# Reshaping an antibody against a Deinococcus ABM domain-containing protein

The target, an ABM domain-containing protein from Deinococcus: MKYVLYQEFHSQSDVTPDLREMRSTYIQYPECDFGFVLRSVDHPETFILETHWNAHPVEIPPHFACDKYRFWTFEAL

The starting antibody Fv, numbered sequentially along each chain: VH: QVQLVQSGAEVAKPGTSVKLSCKASGYTFGTLSAQWVKQRPGQGLEWIGTISLRSGRTGYAQKFQGKATLTADKSSKTVYMHLSSLASEDSAVYYCARYIGLGPPIKEYWGQGTSVTVSS VL: DIVMTQSHLSMSTSLGDPVSITCKASQDIGGVLAWYQQKPGQSPRRLIYSASTRAIGVPDRFTGSGAGTDFTFTISSVQAEDLAVYYCQQYYSEPLTFGGGTKLEIK

Predicted structure:
Amino acid sequence: MKYVLYQEFHSQSDVTPDLREMRSTYIQYPECDFGFVLRSVDHPETFILETHWNAHPVEIPPHFACDKYRFWTFEAL
Amino acid sequence: QVQLVQSGAEVAKPGTSVKLSCKASGYTFGTLSAQWVKQRPGQGLEWIGTISLRSGRTGYAQKFQGKATLTADKSSKTVYMHLSSLASEDSAVYYCARYIGLGPPIKEYWGQGTSVTVSS
Amino acid sequence: DIVMTQSHLSMSTSLGDPVSITCKASQDIGGVLAWYQQKPGQSPRRLIYSASTRAIGVPDRFTGSGAGTDFTFTISSVQAEDLAVYYCQQYYSEPLTFGGGTKLEIK
Repeated sequence: MKYVLYQEFHSQSDVTPDLREMRSTYIQYPECDFGFVLRSVDHPETFILETHWNAHPVEIPPHFACDKYRFWTFEAL
Repeated sequence: QVQLVQSGAEVAKPGTSVKLSCKASGYTFGTLSAQWVKQRPGQGLEWIGTISLRSGRTGYAQKFQGKATLTADKSSKTVYMHLSSLASEDSAVYYCARYIGLGPPIKEYWGQGTSVTVSS
Repeated sequence: DIVMTQSHLSMSTSLGDPVSITCKASQDIGGVLAWYQQKPGQSPRRLIYSASTRAIGVPDRFTGSGAGTDFTFTISSVQAEDLAVYYCQQYYSEPLTFGGGTKLEIK
């Protein structure tokens, strides 16, 4: 079964380097297939770390401070 | 292997200021984000603010804006909290802690706490 | 600011019994909540994060559940070393507020 972990961050600072570190950690899990670091074009304070999994994801909380953080786990249909 | 070592106890007079330190070891300083927490005697935990050492970003609880200032020195791997205009309500233990984790899950690290006593 | 409410200031239990501690958020925080243990004279220790995930080295008897506004922390079989104050903290939005704490007493 396939899953997508969707982690959303709101920050006035560019957290791209931190998100790349998180993605590098996720890729070390054999259950994690790949991931993307995304920044909203329309709302540049909004960042997404989107990771794709072949088992139920392991959500890792951010190591960096940001204004808001939330996450969702999705089953790919 | 990661340690957060805080500076020693402070006794200060009302109206003065103190600067507390928290030194990180055992991991890359550039990934450290720290939170600071206040605990008055016999009371609960109160969040003060955070500092991101990579970007220099700080965030504060409204109650501590103007009271607490967070800074960092990358060369010494140390974060600081400056408390200004000390009053009796500032007497507390102050903790620095690693911000919510990095990597597989994430060892939570707290400093040992620094006691600040404001007396006249 | 998001207010975190732990309705019981203290709870008493016997060794080997289960105990549950509650925490309510003043708004929906999803699952972005941690539970901490603070033993007398010690720094806090995070036991649970993301509402239900145990931190490294935390015994299986400690569990967390809930989402949205209502959260529960459970010790399935209380042991002598579990004497502590337990706090919830939301990290959904700054300021990252704590609950008032619940002291666990063991008879």

All structures and binding changes here are computed predictions, not measurements.

## Round 1: VH Arg57 to Tyr

VH Arg57, in CDR-H2, rests against target Ala65 and Cys66 and forms a salt bridge with Asp67. Swapping it for Tyr is predicted to be very unfavorable for binding.

The variant has no reliable pose, so we keep the starting design. A rigid, neutral ring may be a poor substitute for a flexible, positive side chain beside this acidic surface.

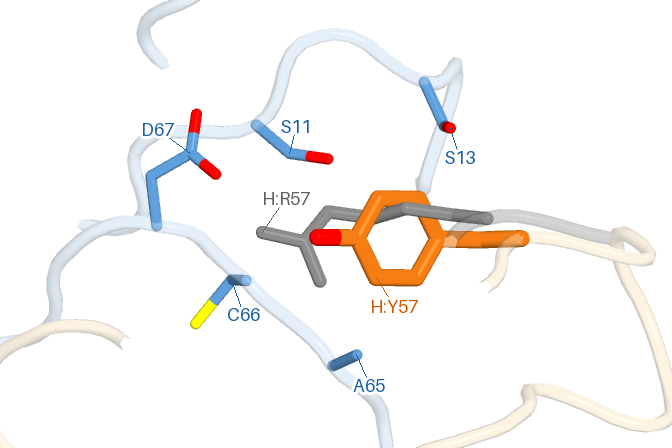
VH Arg57 to Tyr near target Ala65, Cys66 and Asp67, with the old side chain gray, the new one orange and target residues blue. Dashes in these pictures mark polar contacts in a single prediction; the text counts only contacts that most of the models share.

## Round 2: VL Tyr91 to Trp

VL Tyr91, in CDR-L3, lies against target Pro61 and Tyr69. Introduce Trp and what you get is a steep decline in predicted binding.

The antibody cannot be placed with confidence, and Tyr stays. The larger ring may simply not fit.

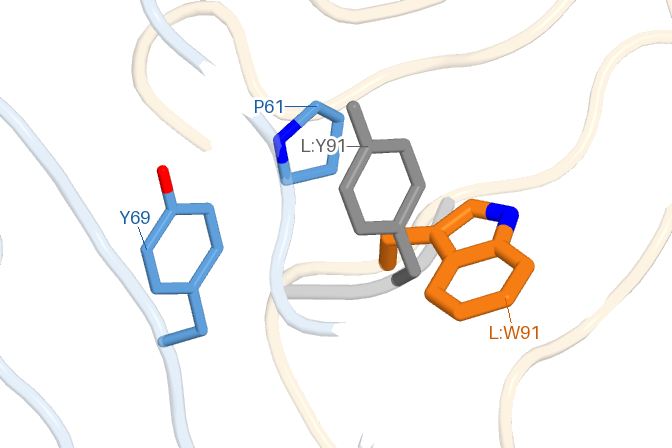
VL Tyr91 to Trp, overlaid on the earlier pose, with target Pro61 and Tyr69.

## Round 3: VH Arg57 to Leu and VH Tyr99 to Asp

This round changes VH Arg57, the partner of target Asp67, and VH Tyr99, whose CDR-H3 ring meets target Phe64 and Ala65. The pair seems to hurt modelled binding badly.

No dependable pose emerges, and both swaps are dropped. Losing a positive charge or trading a ring for an acid could each explain it.

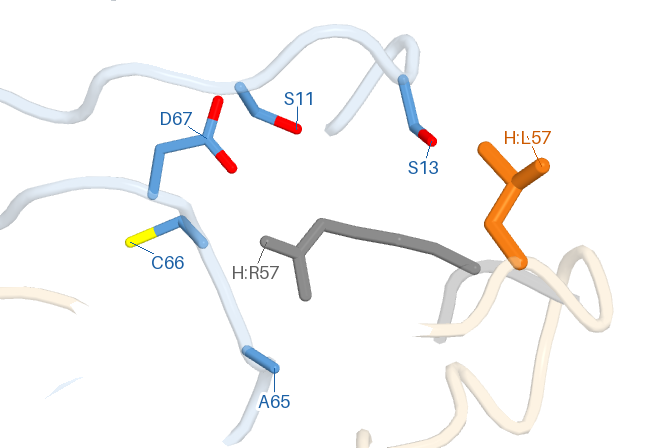
VH Arg57 to Leu, overlaid on the earlier pose, near target Ala65, Cys66 and Asp67.

## Round 4: VH Gly101 to Leu and VL Tyr92 to Ala

VH Gly101, in CDR-H3, only grazes target Pro61, Pro62 and His63. VL Tyr92, in CDR-L3, pairs backbone to backbone with target Tyr69 and leans on Arg70. With Leu and Ala in their places, predicted recognition of the target is far poorer.

The pose is uncertain, and neither swap stays. Ala can still make backbone hydrogen bonds but offers Arg70 little surface, while Leu might crowd its loop.

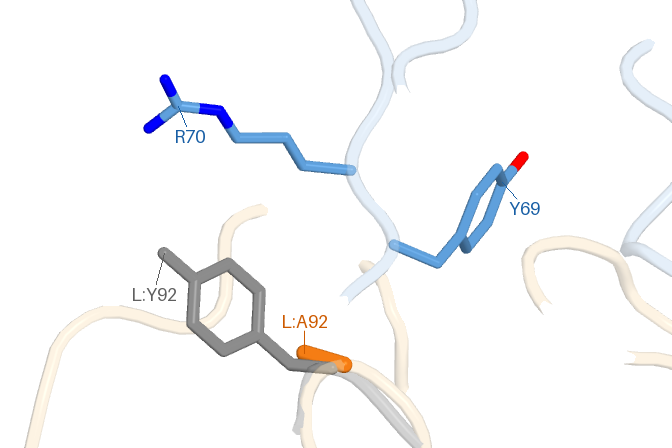
VL Tyr92 to Ala, overlaid on the earlier pose, with target Tyr69 and Arg70.

## Round 5: VH Pro105 to Ile and VL Tyr49 to Val

VH Pro105, in CDR-H3, has no steady target contact, while the framework residue VL Tyr49 touches target Pro61. Together, the swaps are predicted to be favorable for binding, and this becomes the working design.

VL Val49 still meets Pro61, and VH Ile105 brushes target Tyr29. The pose shifts: VH Ser33 moves from target Phe64 to His63, VH Ser52 engages Phe64 and the Ala65 backbone, and VH Arg57 lets go of Cys66 and Asp67. The gain may come from this reseating, though neither swap can be singled out. The original salt bridge appears dispensable in the new pose.

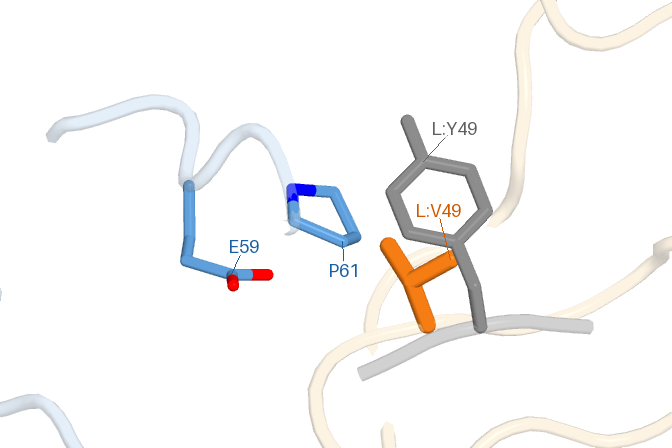
VL Tyr49 to Val beside target Glu59 and Pro61.

## Round 6: VL Glu94 to Ser

VL Glu94, in CDR-L3, touches target Cys66 and shares a backbone hydrogen bond with Asp67, putting two negative charges close together. Put Ser there and predicted binding improves, so the swap joins the working design.

Ser keeps the backbone bond and nestles against Asp67, probably benefiting from the loss of repulsion. Elsewhere, VH Ser52 leaves target Phe64 and Ala65 to hydrogen-bond with Asp18, VH Arg57 forms a salt bridge with Asp18, and VH Thr50 moves from Ala65 to Phe64.

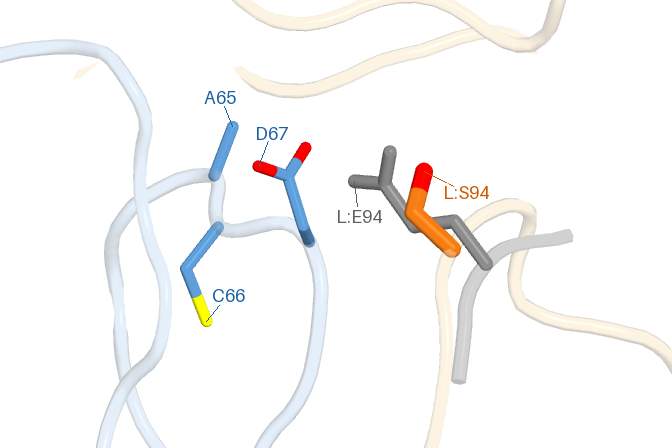
VL Glu94 to Ser beside target Ala65, Cys66 and Asp67.

## Round 7: VH Ser52 to Asp and VL Tyr91 to Arg

VH Ser52, in CDR-H2, hydrogen-bonds to target Asp18. VL Tyr91 now bonds to target Glu59 while lying against Pro61 and Tyr69. These swaps seem to hurt modelled binding severely.

There is no trustworthy pose, and both are discarded. The new Asp could repel Asp18, and Arg lacks the aromatic face that Tyr91 presents.

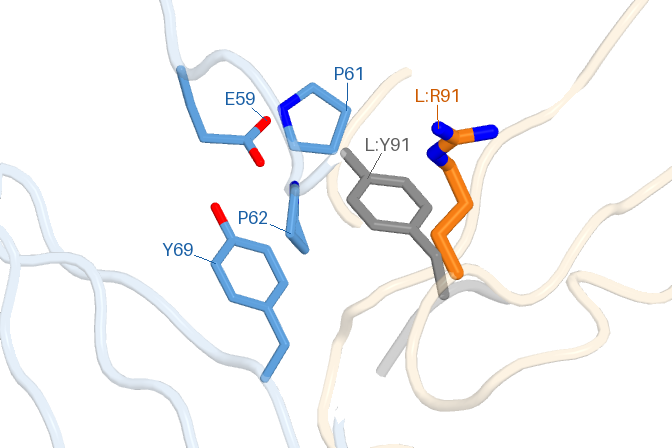
VL Tyr91 to Arg near target Glu59, Pro61, Pro62 and Tyr69.

## Round 8: VH Arg54 to Phe and VH Pro104 to Lys

VH Arg54, in CDR-H2, makes a salt bridge with target Glu21. VH Pro104, in CDR-H3, touches target Gln28 and hydrogen-bonds through its backbone to Tyr29. In the double variant, predicted recognition is intact but no better, so the working design stands.

VH Phe54 rests on Glu21, VH Lys104 skims target Tyr29 and Glu31, and VH Ser55 gains a hydrogen bond to Asp18. This salt bridge also looks replaceable, unless the changes offset each other.

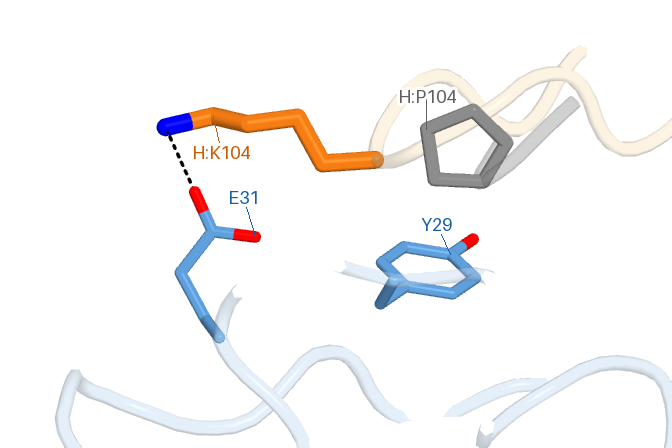
VH Pro104 to Lys, with the old binder overlaid on the new pose, near target Tyr29 and Glu31.

## Round 9: VH Pro104 to Leu

VH Pro104, the contact for target Gln28 and Tyr29, now changes alone. Leu is predicted to be neutral for binding and is not kept.

It touches Gln28 but lacks the bond to Tyr29, suggesting that bond contributes little.

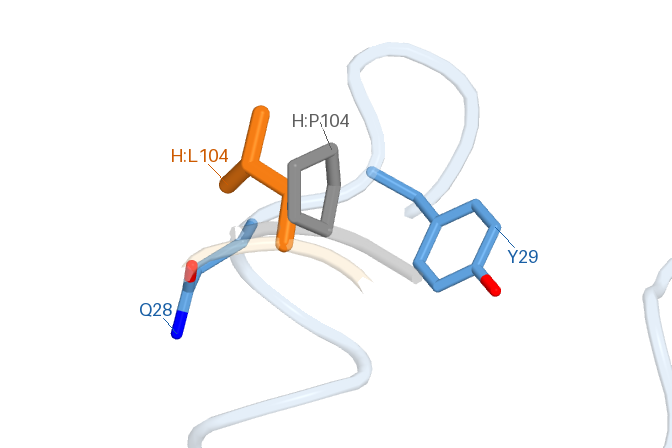
VH Pro104 to Leu beside target Gln28 and Tyr29.

## Round 10: VH Gly59 to Asn and VH Tyr99 to Arg

VH Gly59, in CDR-H2, sits just within reach of target Ala65, and VH Tyr99 now lies against His63. Introduce both swaps and predicted binding declines, so neither is adopted.

VH Asn59 presses on Ala65, and VH Arg99 bonds to the target Pro62 backbone. VH Arg57 trades the Ala65 backbone for that of Asp14, and VH Thr50 loses Phe64. The new contacts may not repay the lost ring, or Asn may disturb its neighbors.

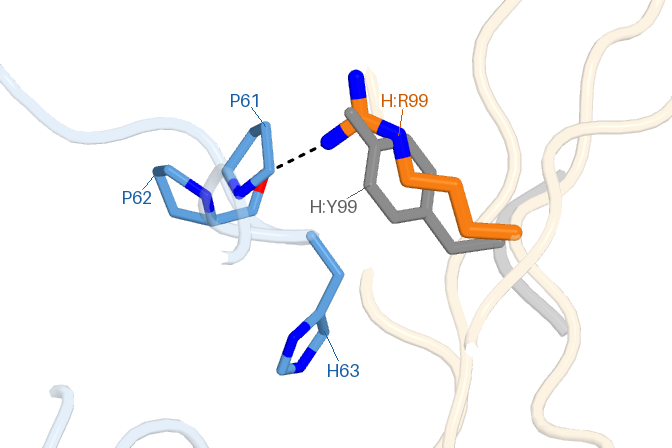
VH Tyr99 to Arg near target Pro61, Pro62 and His63.

## Round 11: VH Tyr99 to Phe

This swap removes only the hydroxyl from VH Tyr99, the ring against target His63. It seems not to matter for modelled binding, and Tyr stays.

Phe keeps the His63 contact, so the ring is probably the useful part.

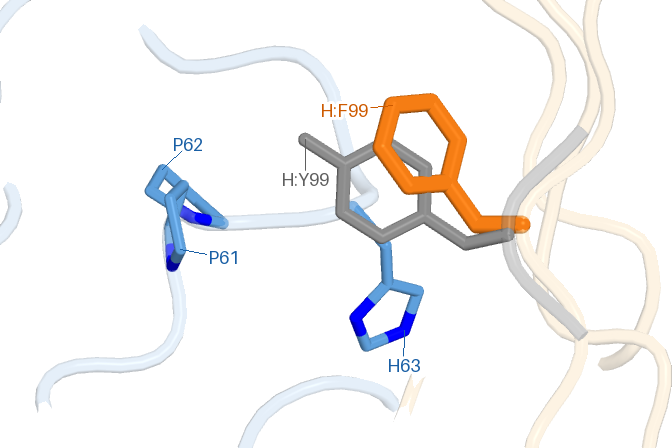
VH Tyr99 to Phe near target Pro61, Pro62 and His63.

## Round 12: VL Ser50 to Ala and VL Tyr91 to Gln

VL Ser50, in CDR-L2, and VL Tyr91 both hydrogen-bond to target Glu59. The serine also touches target Phe71, and the tyrosine Pro61 and Tyr69. In this variant, predicted recognition is much poorer.

No convincing pose forms, and the working design is unchanged. Removing both hydroxyls and the ring probably undoes this patch, though the blame cannot be divided.

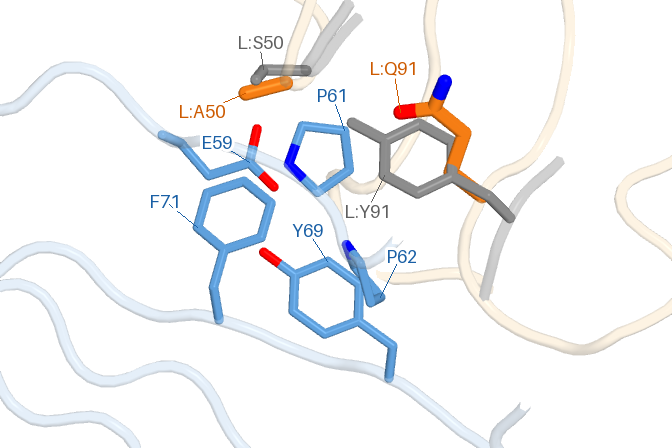
VL Tyr91 to Gln and VL Ser50 to Ala near target Glu59, Pro61, Tyr69 and Phe71.

## Round 13: VH Arg54 to Val and VH Gly101 to Leu

VH Arg54 pairs with target Glu21, while VH Gly101 now has no steady target contact. The combination is predicted to be favorable for binding and becomes the working design.

VH Val54 sits against target Asp18 and Glu21, and VH Leu101 grazes Thr25. VH Ser55 gains a hydrogen bond to Asp18, and VH Tyr99 one to the target Pro61 backbone. Compact Val may let CDR-H2 settle, or Leu may steady CDR-H3. Leu101 being tolerated here casts suspicion on VL Ala92 in round 4, although the surrounding design has changed.

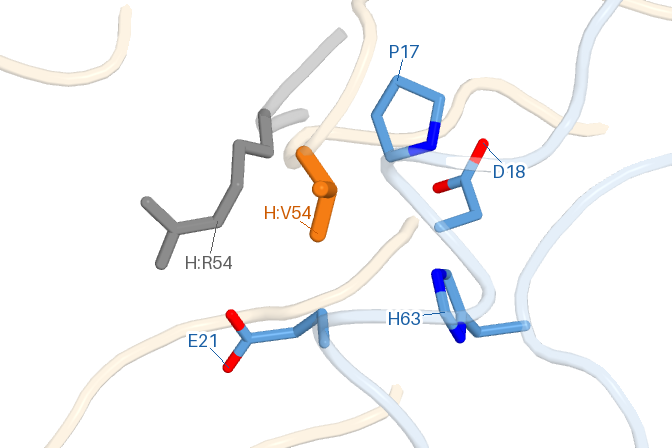
VH Arg54 to Val near target Pro17, Asp18, Glu21 and His63.

## Round 14: VH Pro104 to Leu and VL Gly31 to Lys

VH Pro104 rests on target Gln28, and VL Gly31, in CDR-L1, makes glancing contact with target Phe71. Introduce both swaps and what you get is no real shift in predicted binding, so neither is kept.

Leu and Lys make the same contacts as their predecessors, suggesting the extra atoms find little to hold.

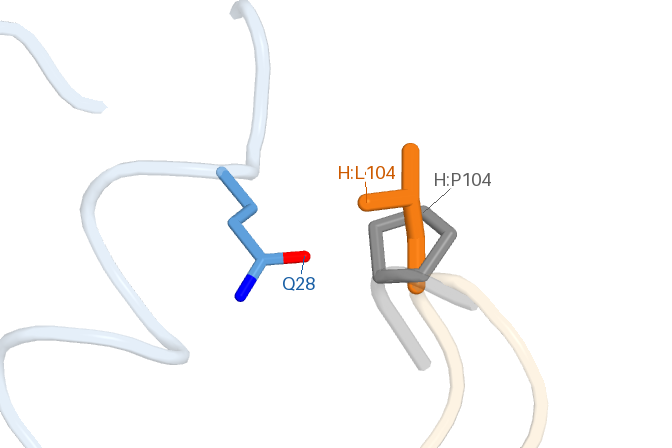
VH Pro104 to Leu beside target Gln28.

## Round 15: VH Leu102 to Glu

VH Leu102, in CDR-H3, has no lasting target contact in the working design. Glu seems not to matter for modelled binding and is left out.

It also stays clear of the target, which probably explains the tolerance. VH Tyr99 loses its bond to the target Pro61 backbone at no evident cost.

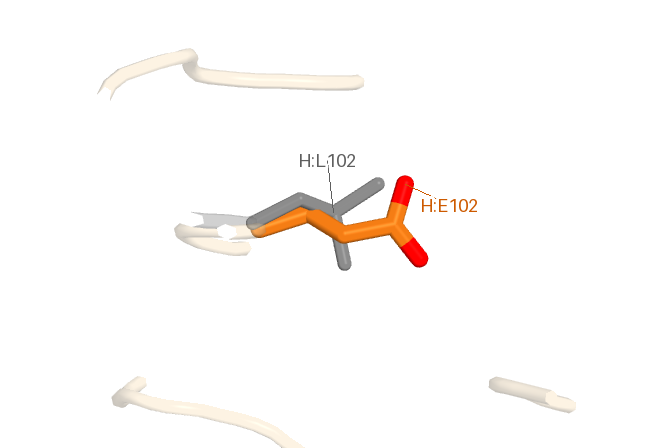
VH Leu102 to Glu, with no target residue close enough to draw.

## The final design

The best design overall comes from round 13: VH: QVQLVQSGAEVAKPGTSVKLSCKASGYTFGTLSAQWVKQRPGQGLEWIGTISLVSGRTGYAQKFQGKATLTADKSSKTVYMHLSSLASEDSAVYYCARYILLGPIIKEYWGQGTSVTVSS VL: DIVMTQSHLSMSTSLGDPVSITCKASQDIGGVLAWYQQKPGQSPRRLIVSASTRAIGVPDRFTGSGAGTDFTFTISSVQAEDLAVYYCQQYYSSPLTFGGGTKLEIK

It carries VH Arg54 to Val, Gly101 to Leu and Pro105 to Ile, plus VL Tyr49 to Val and Glu94 to Ser. It is predicted to bind far better than the start, with a confidently modelled interface.

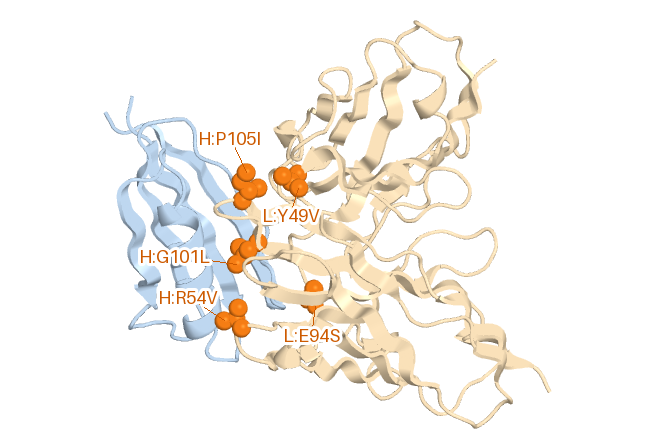
The whole final complex, with the target pale blue, the binder pale orange and the changed side chains as orange spheres.

## What this target wants from a binder

On VL, the predictions favor Tyr91 against target Glu59, Pro61 and Tyr69, with Ser50 also bonding to Glu59. Every variant replacing Tyr91 fares far worse, though only Trp is tried alone. Tyr92 and Ser94 pair with the target backbone at Tyr69 and Asp67, and position 94 does better small and neutral than acidic.

On VH, they favor an aromatic ring at 99 against target His63, and the hydroxyls of Ser52 and Ser55 facing Asp18. Compact Val54 suits the Asp18 and Glu21 surface, at least alongside Leu101. Arg57, which ends up touching target Ser13 and bonding to the Ala65 backbone, is best retained, while positions 102 and 104 tolerate the changes tried.

The predictions argue against placing acids beside target Asp67 and probably Asp18, and against enlarging or removing the central tyrosine rings. A good fit appears to count for more than preserving any one salt bridge.